# Mutating a minibinder against holo-[acyl-carrier-protein] synthase

Our target is holo-[acyl-carrier-protein] synthase from Actinomycetes: MDHQQIFRDLGAAALATAGRPLSGIGIDLVAISHFSGQLAQPGSSFRTIFTAREQRACLVAADPDASFAARWAAREAFIKAWSQALYGHQPAIADTVEVFSQIEVLLDAWHRPALVLSGEVKEAFECSLPPAQICISLSHDGNYAAAIAVICQQ

We start from this 90-residue minibinder: QTNFERILDILDESPDSEEKLRRVYAFMLEHMGPSMTGEDRAALDAAYRNGLATGDYDNNLGAMFLVAAAAAPEEEKRRFELLAGLWENR

In silico complex, binder last:
């Protein structure tokens, strides 16, 4: 069974029930064990990529490795969704480490995730598309963390 | 509140990396010292002295977090390993 196809099918079903024009959709899968090895390696950029509040949230989570991996997957899923929304047009933002720190995953009081943009990423996103809402969903099971990002017009 | 969470509080509350190094060292001696082997204690002391002597506080904090991983209860070991990776060799 193709895990990526399963996530695409779930995303399509969610969009059909949303009833809003879709600007883009993205999905990403992260192998937790591979990502965790990178997190633990000296010299990585992850202290810069994840915000201080994300780092604390992940480190105290029930499964810290999965929590970090899911937030990385969310960033990648969003970039893919945004790239799809801009099909045929120049990229809105450079592919740099600073970009990833401006794509933050926060939890509300009920542990529901939201994607929050800041800095140049926020400005580029707002300039590149009509007013839009970003929705994300995160999950992990076994050795994989997954994220879906959906950009819908408001 | 676990020793891991208390160390995170020290990192959040301390205004600079030198104070983080000093406070983490003192905390580990007081609260994790009984769980350290002689090798762990020697590594902790070496990381502290090296951090102060070189001014490379963040790398030596990373080394201290690896000592903490070795001395910590099983359920906290991975958390300290991840913390060490985030601090070392930046």
């Amino acid at each position: 069974m193709d895990h990526q196809q399963i996530f695409r099918d779930l995303g399509a079903a969610a969009l059909a029930t949303a009833g809003r024009p879709l600007s883009g959709i993205g999905i990403d899968l992260v192998a937790i064990s591979h990502f965790s090895g990178q997190l633990a390696q000296p010299g990585s950029s992850f202290r810069t990529i994840f915000t201080a509040r994300e780092q604390r949230a992940c480190l105290v989570a029930a499964d810290p490795d999965a929590s970090f991996a899911a937030r990385w997957a969310a960033r990648e899923a969003f970039i893919k969704a945004w790239s799809q929304a801009l099909y045929g047009h120049q990229p809105a933002i450079a592919d740099t480490v600073e970009v990833f720190s401006q794509i933050e995953v926060l939890l509300d009081a009920w542990h529901r995730p939201a994607l929050v943009l800041s800095g140049e990423v926020k400005e580029a996103f707002e300039c590149s598309l009509p007013p839009a809402q970003i929705c994300i969903s995160l999950s992990h099971d076994g050795n994989y963390a997954a994220a879906i990002a959906v950009i819908c017009q408001q | 509140q676990t020793n891991f969470e208390r160390i995170l509080d020290i990192l959040d509350e301390s205004p600079d990396s030198e104070e983080k190094l000093r406070r983490v060292y003192a905390f580990m001696l007081e609260h994790m010292g009984p769980s350290m082997t002689g090798e762990d204690r020697a590594a902790l002391d070496a990381a502290y002295r090296n951090g102060l002597a070189t001014g490379d506080y963040d790398n030596n904090l990373g080394a201290m977090f690896l000592v903490a991983a070795a001395a910590a209860p099983e359920e906290e070991k991975r958390r300290f390993e991840l913390l060490a990776g985030l601090w070392e060799n930046r």

Every structure here is computed, and every outcome comes from comparing predicted interfaces, with nothing measured.

## Round 1: R79Y

The starting design is our first reference, the design to beat. We put tyrosine in place of binder R79, in helix 5, which hydrogen-bonds to the backbone of target L59 and A61 and rests against P64.

Applied to the reference, R79Y is predicted to strongly disfavor binding. The binder can no longer be placed reliably. A stiff ring probably cannot reproduce arginine's reach toward those backbone oxygens.

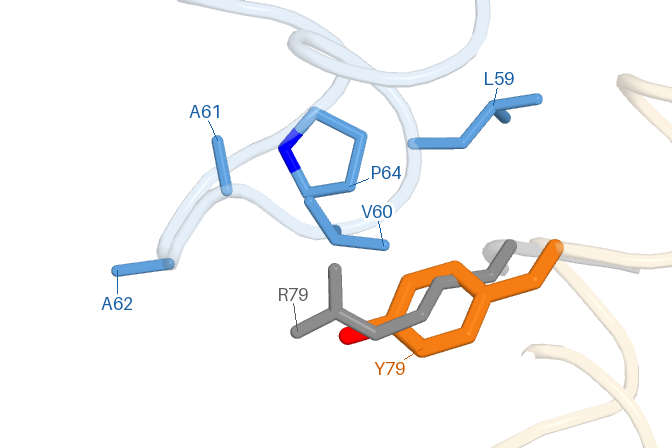
R79Y is shown with the old side chain in gray, the new one in orange, and target L59, V60, A61, A62 and P64 in blue. Only one of the repeated predictions is pictured each time, with dashes for its possible hydrogen bonds; only those that persist from model to model count as bonds in the text.

## Round 2: L82K

One turn along, binder L82 touches target L39 and D65. Would lysine suit that pair?

If the binder takes on L82K, its engagement is expected to be severely impaired, and no dependable arrangement emerges. Burying a charge beside L39 may cost more than pairing with D65 could repay.

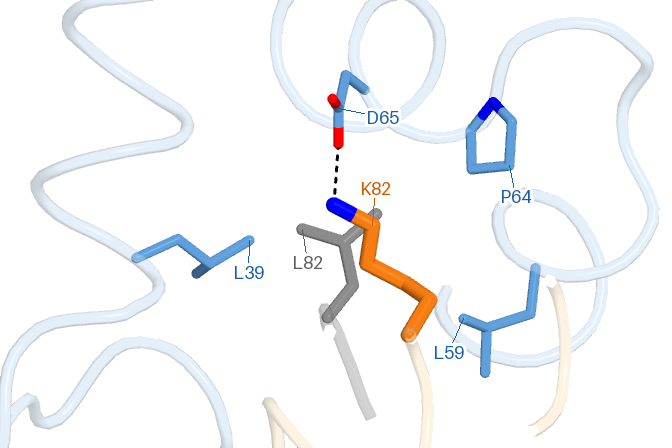
L82K with target L39, L59, P64 and D65.

## Round 3: L86S

Next, serine replaces binder L86, which nestles against target F46, R47 and L59.

In the prediction, the L86S variant looks like a far worse binder than the reference. Its placement becomes uncertain, perhaps because small, polar serine leaves a greasy patch uncovered.

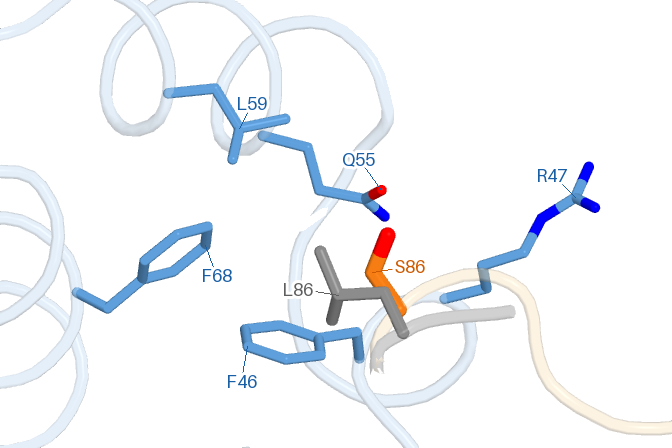
L86S with target F46, R47, Q55, L59 and F68.

## Round 4: A63K

Now we try lysine at binder A63, in helix 4, which makes no lasting contact with the target.

Applied to the reference, A63K favors predicted binding, so it joins the reference. The lysine finds no steady partner either, and the contacts don't explain the gain.

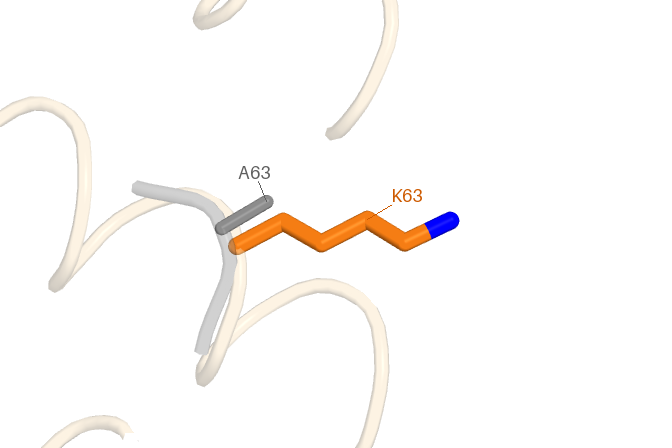
A63K, with no target residue near enough to draw.

## Round 5: E88D

In the binder's tail, E88 leans on target P42 and makes a backbone-to-backbone hydrogen bond with G43. We shorten it to aspartate.

With E88D, engagement is expected to be preserved, and the reference stays. Both contacts survive, plausibly because neither needs the longer side chain.

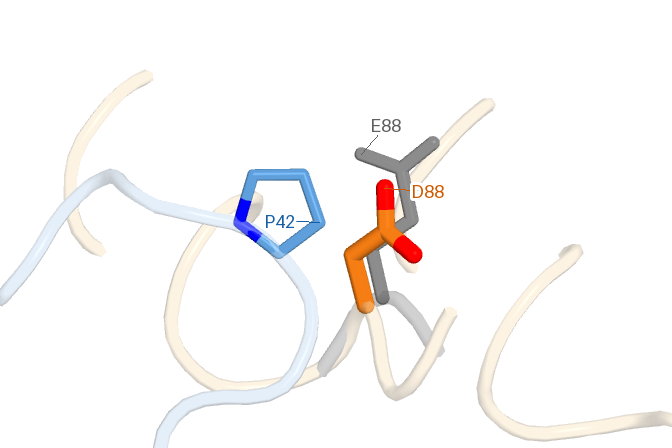
E88D with target P42.

## Round 6: W87D

Next door, binder W87 lies against target R47. Here aspartate offers that arginine an opposite charge.

As modelled, the W87D variant looks like a much worse binder. D87 touches target R47 and T48, but binder D58 loses its salt bridge to R47. Binder L82 trades target P64 and D65 for L59, and binder L86 picks up F68. The broad tryptophan ring may help hold this whole arrangement in place.

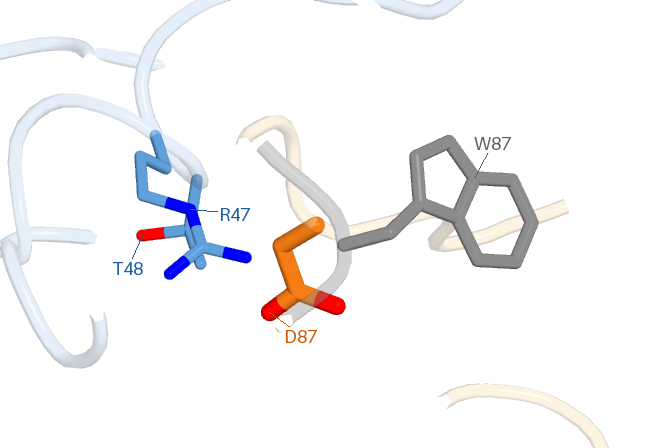
W87D with target R47 and T48.

## Round 7: E88Q

Back at binder E88, beside target P42 and G43, glutamine keeps the length and removes the charge.

Applied to the reference, E88Q is computed to favor binding, and we carry it forward with A63K. The contacts are unchanged, so they offer no explanation. Shedding the negative charge, which aspartate retained, may be what helps.

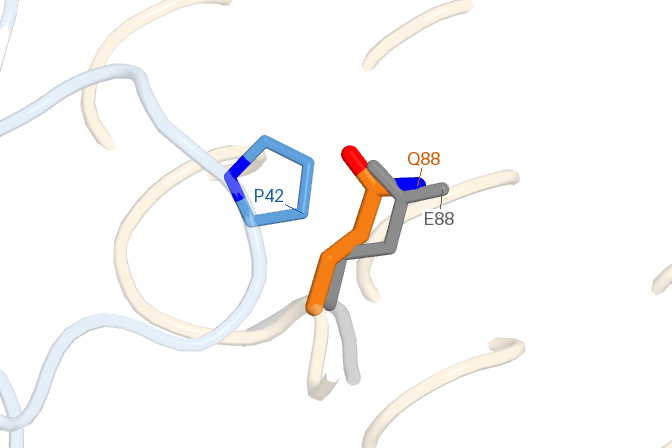
E88Q with target P42.

## Round 8: L86M

In this reference, binder L86 touches target F46 and R47. We substitute methionine, which is also hydrophobic.

If the binder takes on L86M, its predicted engagement is impaired. M86 keeps target R47 and reaches Q55 and F68, but leaves F46. The setback is milder than serine's, suggesting that hydrophobicity helps and leucine's branched shape fits better.

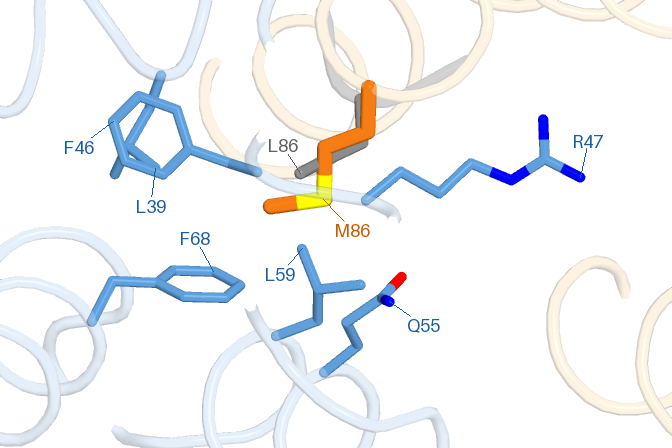
L86M with target L39, F46, R47, Q55, L59 and F68.

## Round 9: W87E

We return to binder W87, resting on target R47, with glutamate, which reaches farther than aspartate.

The W87E variant looks far worse than the reference in predicted binding. E87 holds no stable contact, although binder L86 gains target L59 and F68, and binder N89 meets R47. The ring seems to matter more than an opposite charge, though two acidic replacements cannot separate losing the ring from adding the charge.

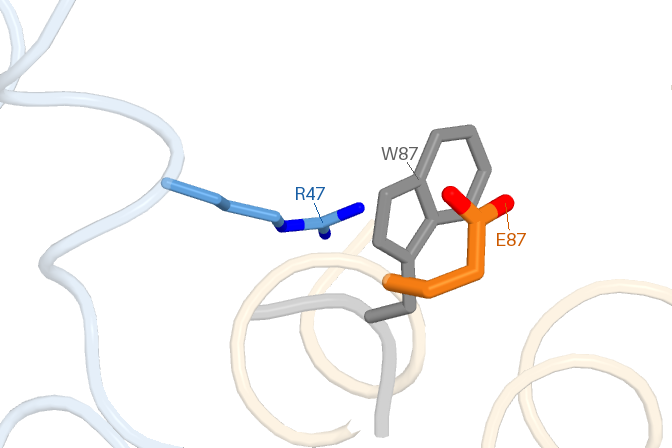
W87E with target R47.

## Round 10: D9R

Over in helix 1, binder D9 forms a salt bridge with target R56. This mutation reverses its charge.

Applied to the reference, D9R heavily disfavors modelled binding. R9 settles on no target residue. We lose the bridge, and probably add repulsion between the arginines.

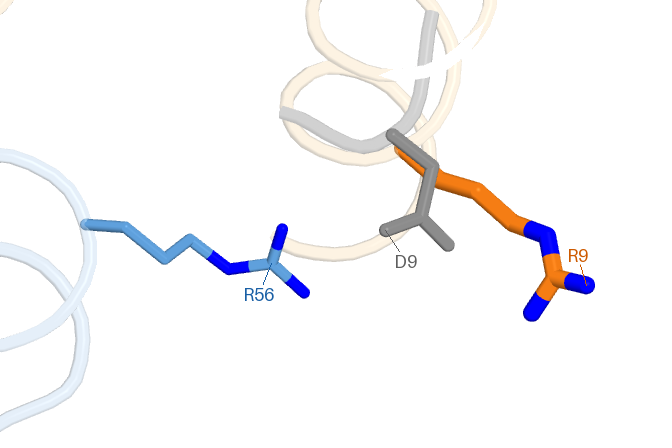
D9R with target R56.

## Round 11: R78E

Here the reversal runs the other way. Binder R78, which pairs with target D65 and hydrogen-bonds to the S36 backbone, becomes glutamate.

With R78E, engagement is expected to be badly impaired. Both interactions vanish. Glutamate cannot donate that hydrogen bond, and D65 presumably repels it.

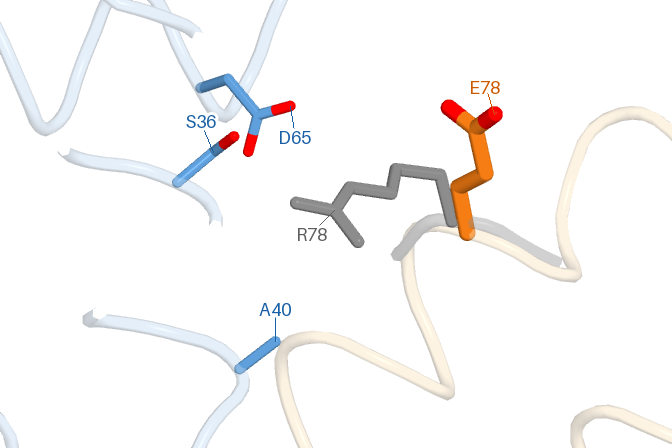
R78E with target S36, A40 and D65.

## Round 12: R90D

The binder's terminal R90 only grazes target P42 and G43 in this reference. We make it aspartate.

In the prediction, the R90D variant looks like neither a better nor a worse binder, so R90 stays. D90 brushes the same residues, suggesting that charge matters little at this loosely engaged end.

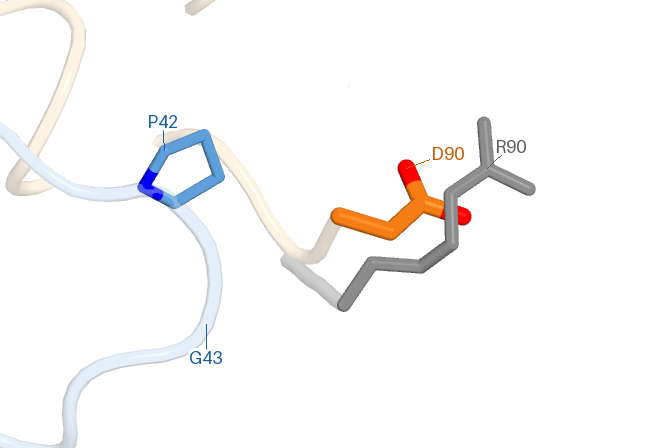
R90D with target P42 and G43.

## Round 13: L86Q

Now binder L86, against target F46 and R47, becomes glutamine, which is similar in size but polar.

Applied to the reference, L86Q is predicted to sharply disfavor binding. Q86 retains only R47, and binder L82 loses target D65. Both polar replacements fare worse than methionine, which points to a need for nonpolar surface here.

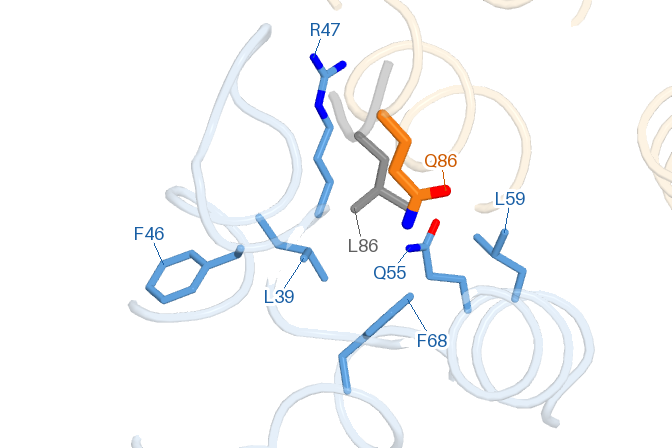
L86Q with target L39, F46, R47, Q55, L59 and F68.

## Round 14: R78N

What about neutral asparagine at binder R78, the partner of target D65 and S36?

If the binder takes on R78N, its computed engagement is impaired, though less than with glutamate. N78 hydrogen-bonds to D65, but the salt bridge and the S36 bond are gone. The order of positive, then neutral, then negative fits an attraction to D65.

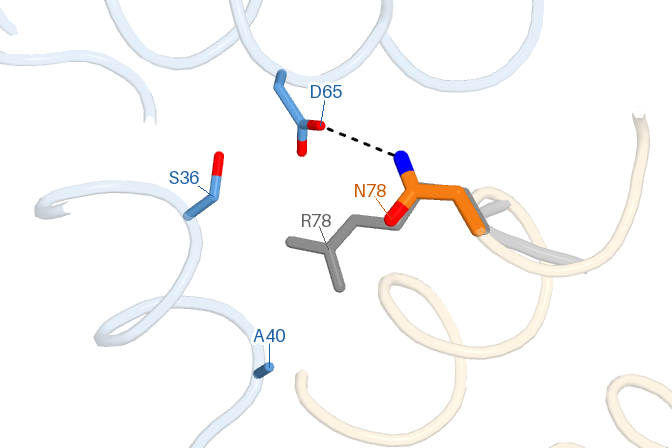
R78N with target S36, A40 and D65.

## Round 15: F4L

In helix 1, binder F4 sits against target L59. We exchange it for leucine.

As modelled, the F4L variant looks like a better binder, and it becomes the reference. L4 still touches L59, while binder L82 loses target D65. The smaller side chain may fit more comfortably, but the contacts don't establish why.

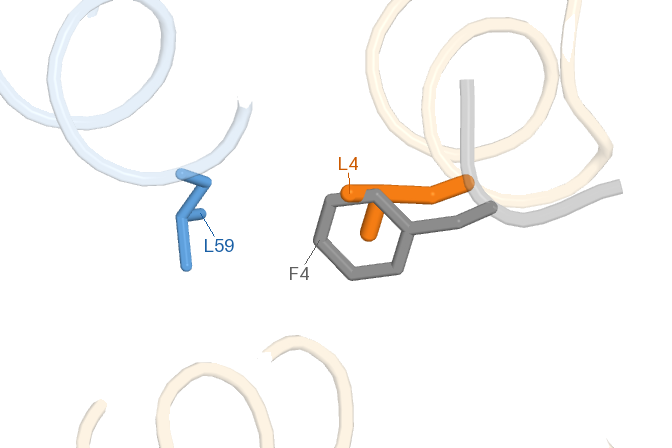
F4L with target L59.

## Round 16: E5K

Its binder neighbor E5 leans against target V60, and we switch it to lysine.

Applied to the reference, E5K is predicted to be binding-neutral, so we keep E5. K5 also touches V60, probably through the hydrocarbon stem that both side chains have.

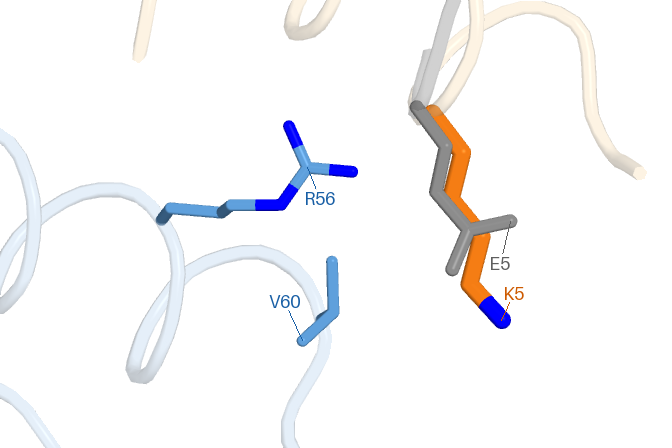
E5K with target R56 and V60.

## Round 17: L82A

Binder L82 now sits among target L39, P64 and F68. We trim it to alanine.

With L82A, engagement is expected to be greatly impaired. A82 merely skims target L59 and F68, while binder L83 gains L59 and binder L86 gains F68. Taken with the lysine result, this suggests the position needs both bulk and hydrophobicity.

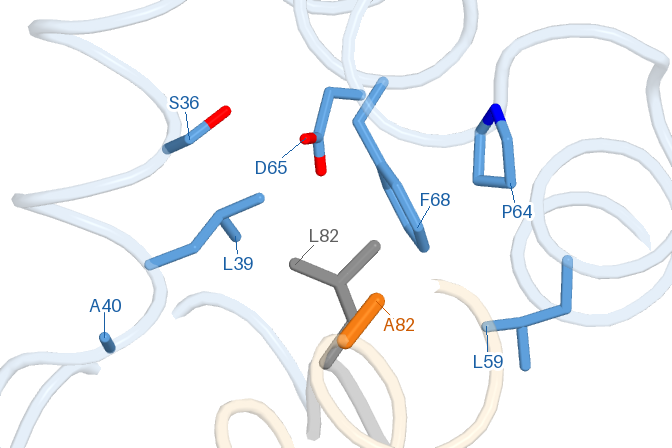
L82A with target S36, L39, A40, L59, P64, D65 and F68.

## Round 18: Q88R

We put arginine at binder Q88, which touches target P42 and bonds through its backbone to G43.

The Q88R variant looks level with the reference in predicted binding, so Q88 stays. Both contacts persist. Glutamine and arginine fare alike, consistent with a benefit from simply avoiding negative charge.

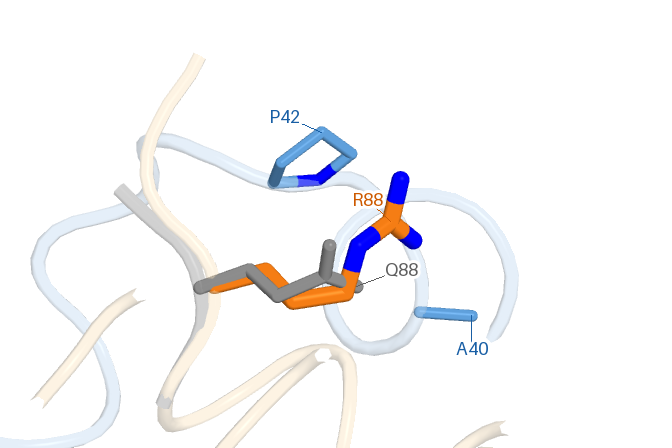
Q88R with target A40 and P42.

## F4L+A63K+E88Q

The best design carries F4L+A63K+E88Q. It has a confidently modelled interface and is predicted to bind far better than the start.

Here is its sequence: QTNLERILDILDESPDSEEKLRRVYAFMLEHMGPSMTGEDRAALDAAYRNGLATGDYDNNLGKMFLVAAAAAPEEEKRRFELLAGLWQNR

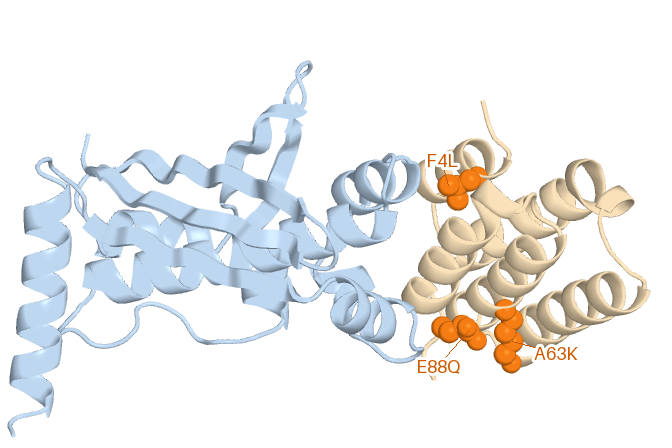
The whole final complex, with the target in pale blue, the binder in pale orange, and the F4L+A63K+E88Q side chains as orange spheres.

So what does this target want? The predictions favor a hydrophobic center on binder helix 5, with leucine at 82 against target L39, P64 and F68, leucine at 86 against L39, F46, R47 and Q55, and tryptophan at 87 on R47.

Around that center, they favor matched polar partners: binder R78 for target D65, binder R79 for the backbone of target L59 and A61, and binder D9 for target R56. Binder D12 and D58 also form salt bridges, with target R56 and R47 respectively, though no mutation tests them.

Elsewhere on the binder, the predictions prefer leucine to phenylalanine at 4, glutamine or arginine to an acid at 88, and, for unclear reasons, lysine to alanine at 63. Positions 5 and 90 tolerate charge reversal. The changes they warn against are shrinking the central leucines or making them polar, exchanging W87 for an acid, giving up the arginines at 78 and 79, and reversing the charge at 9.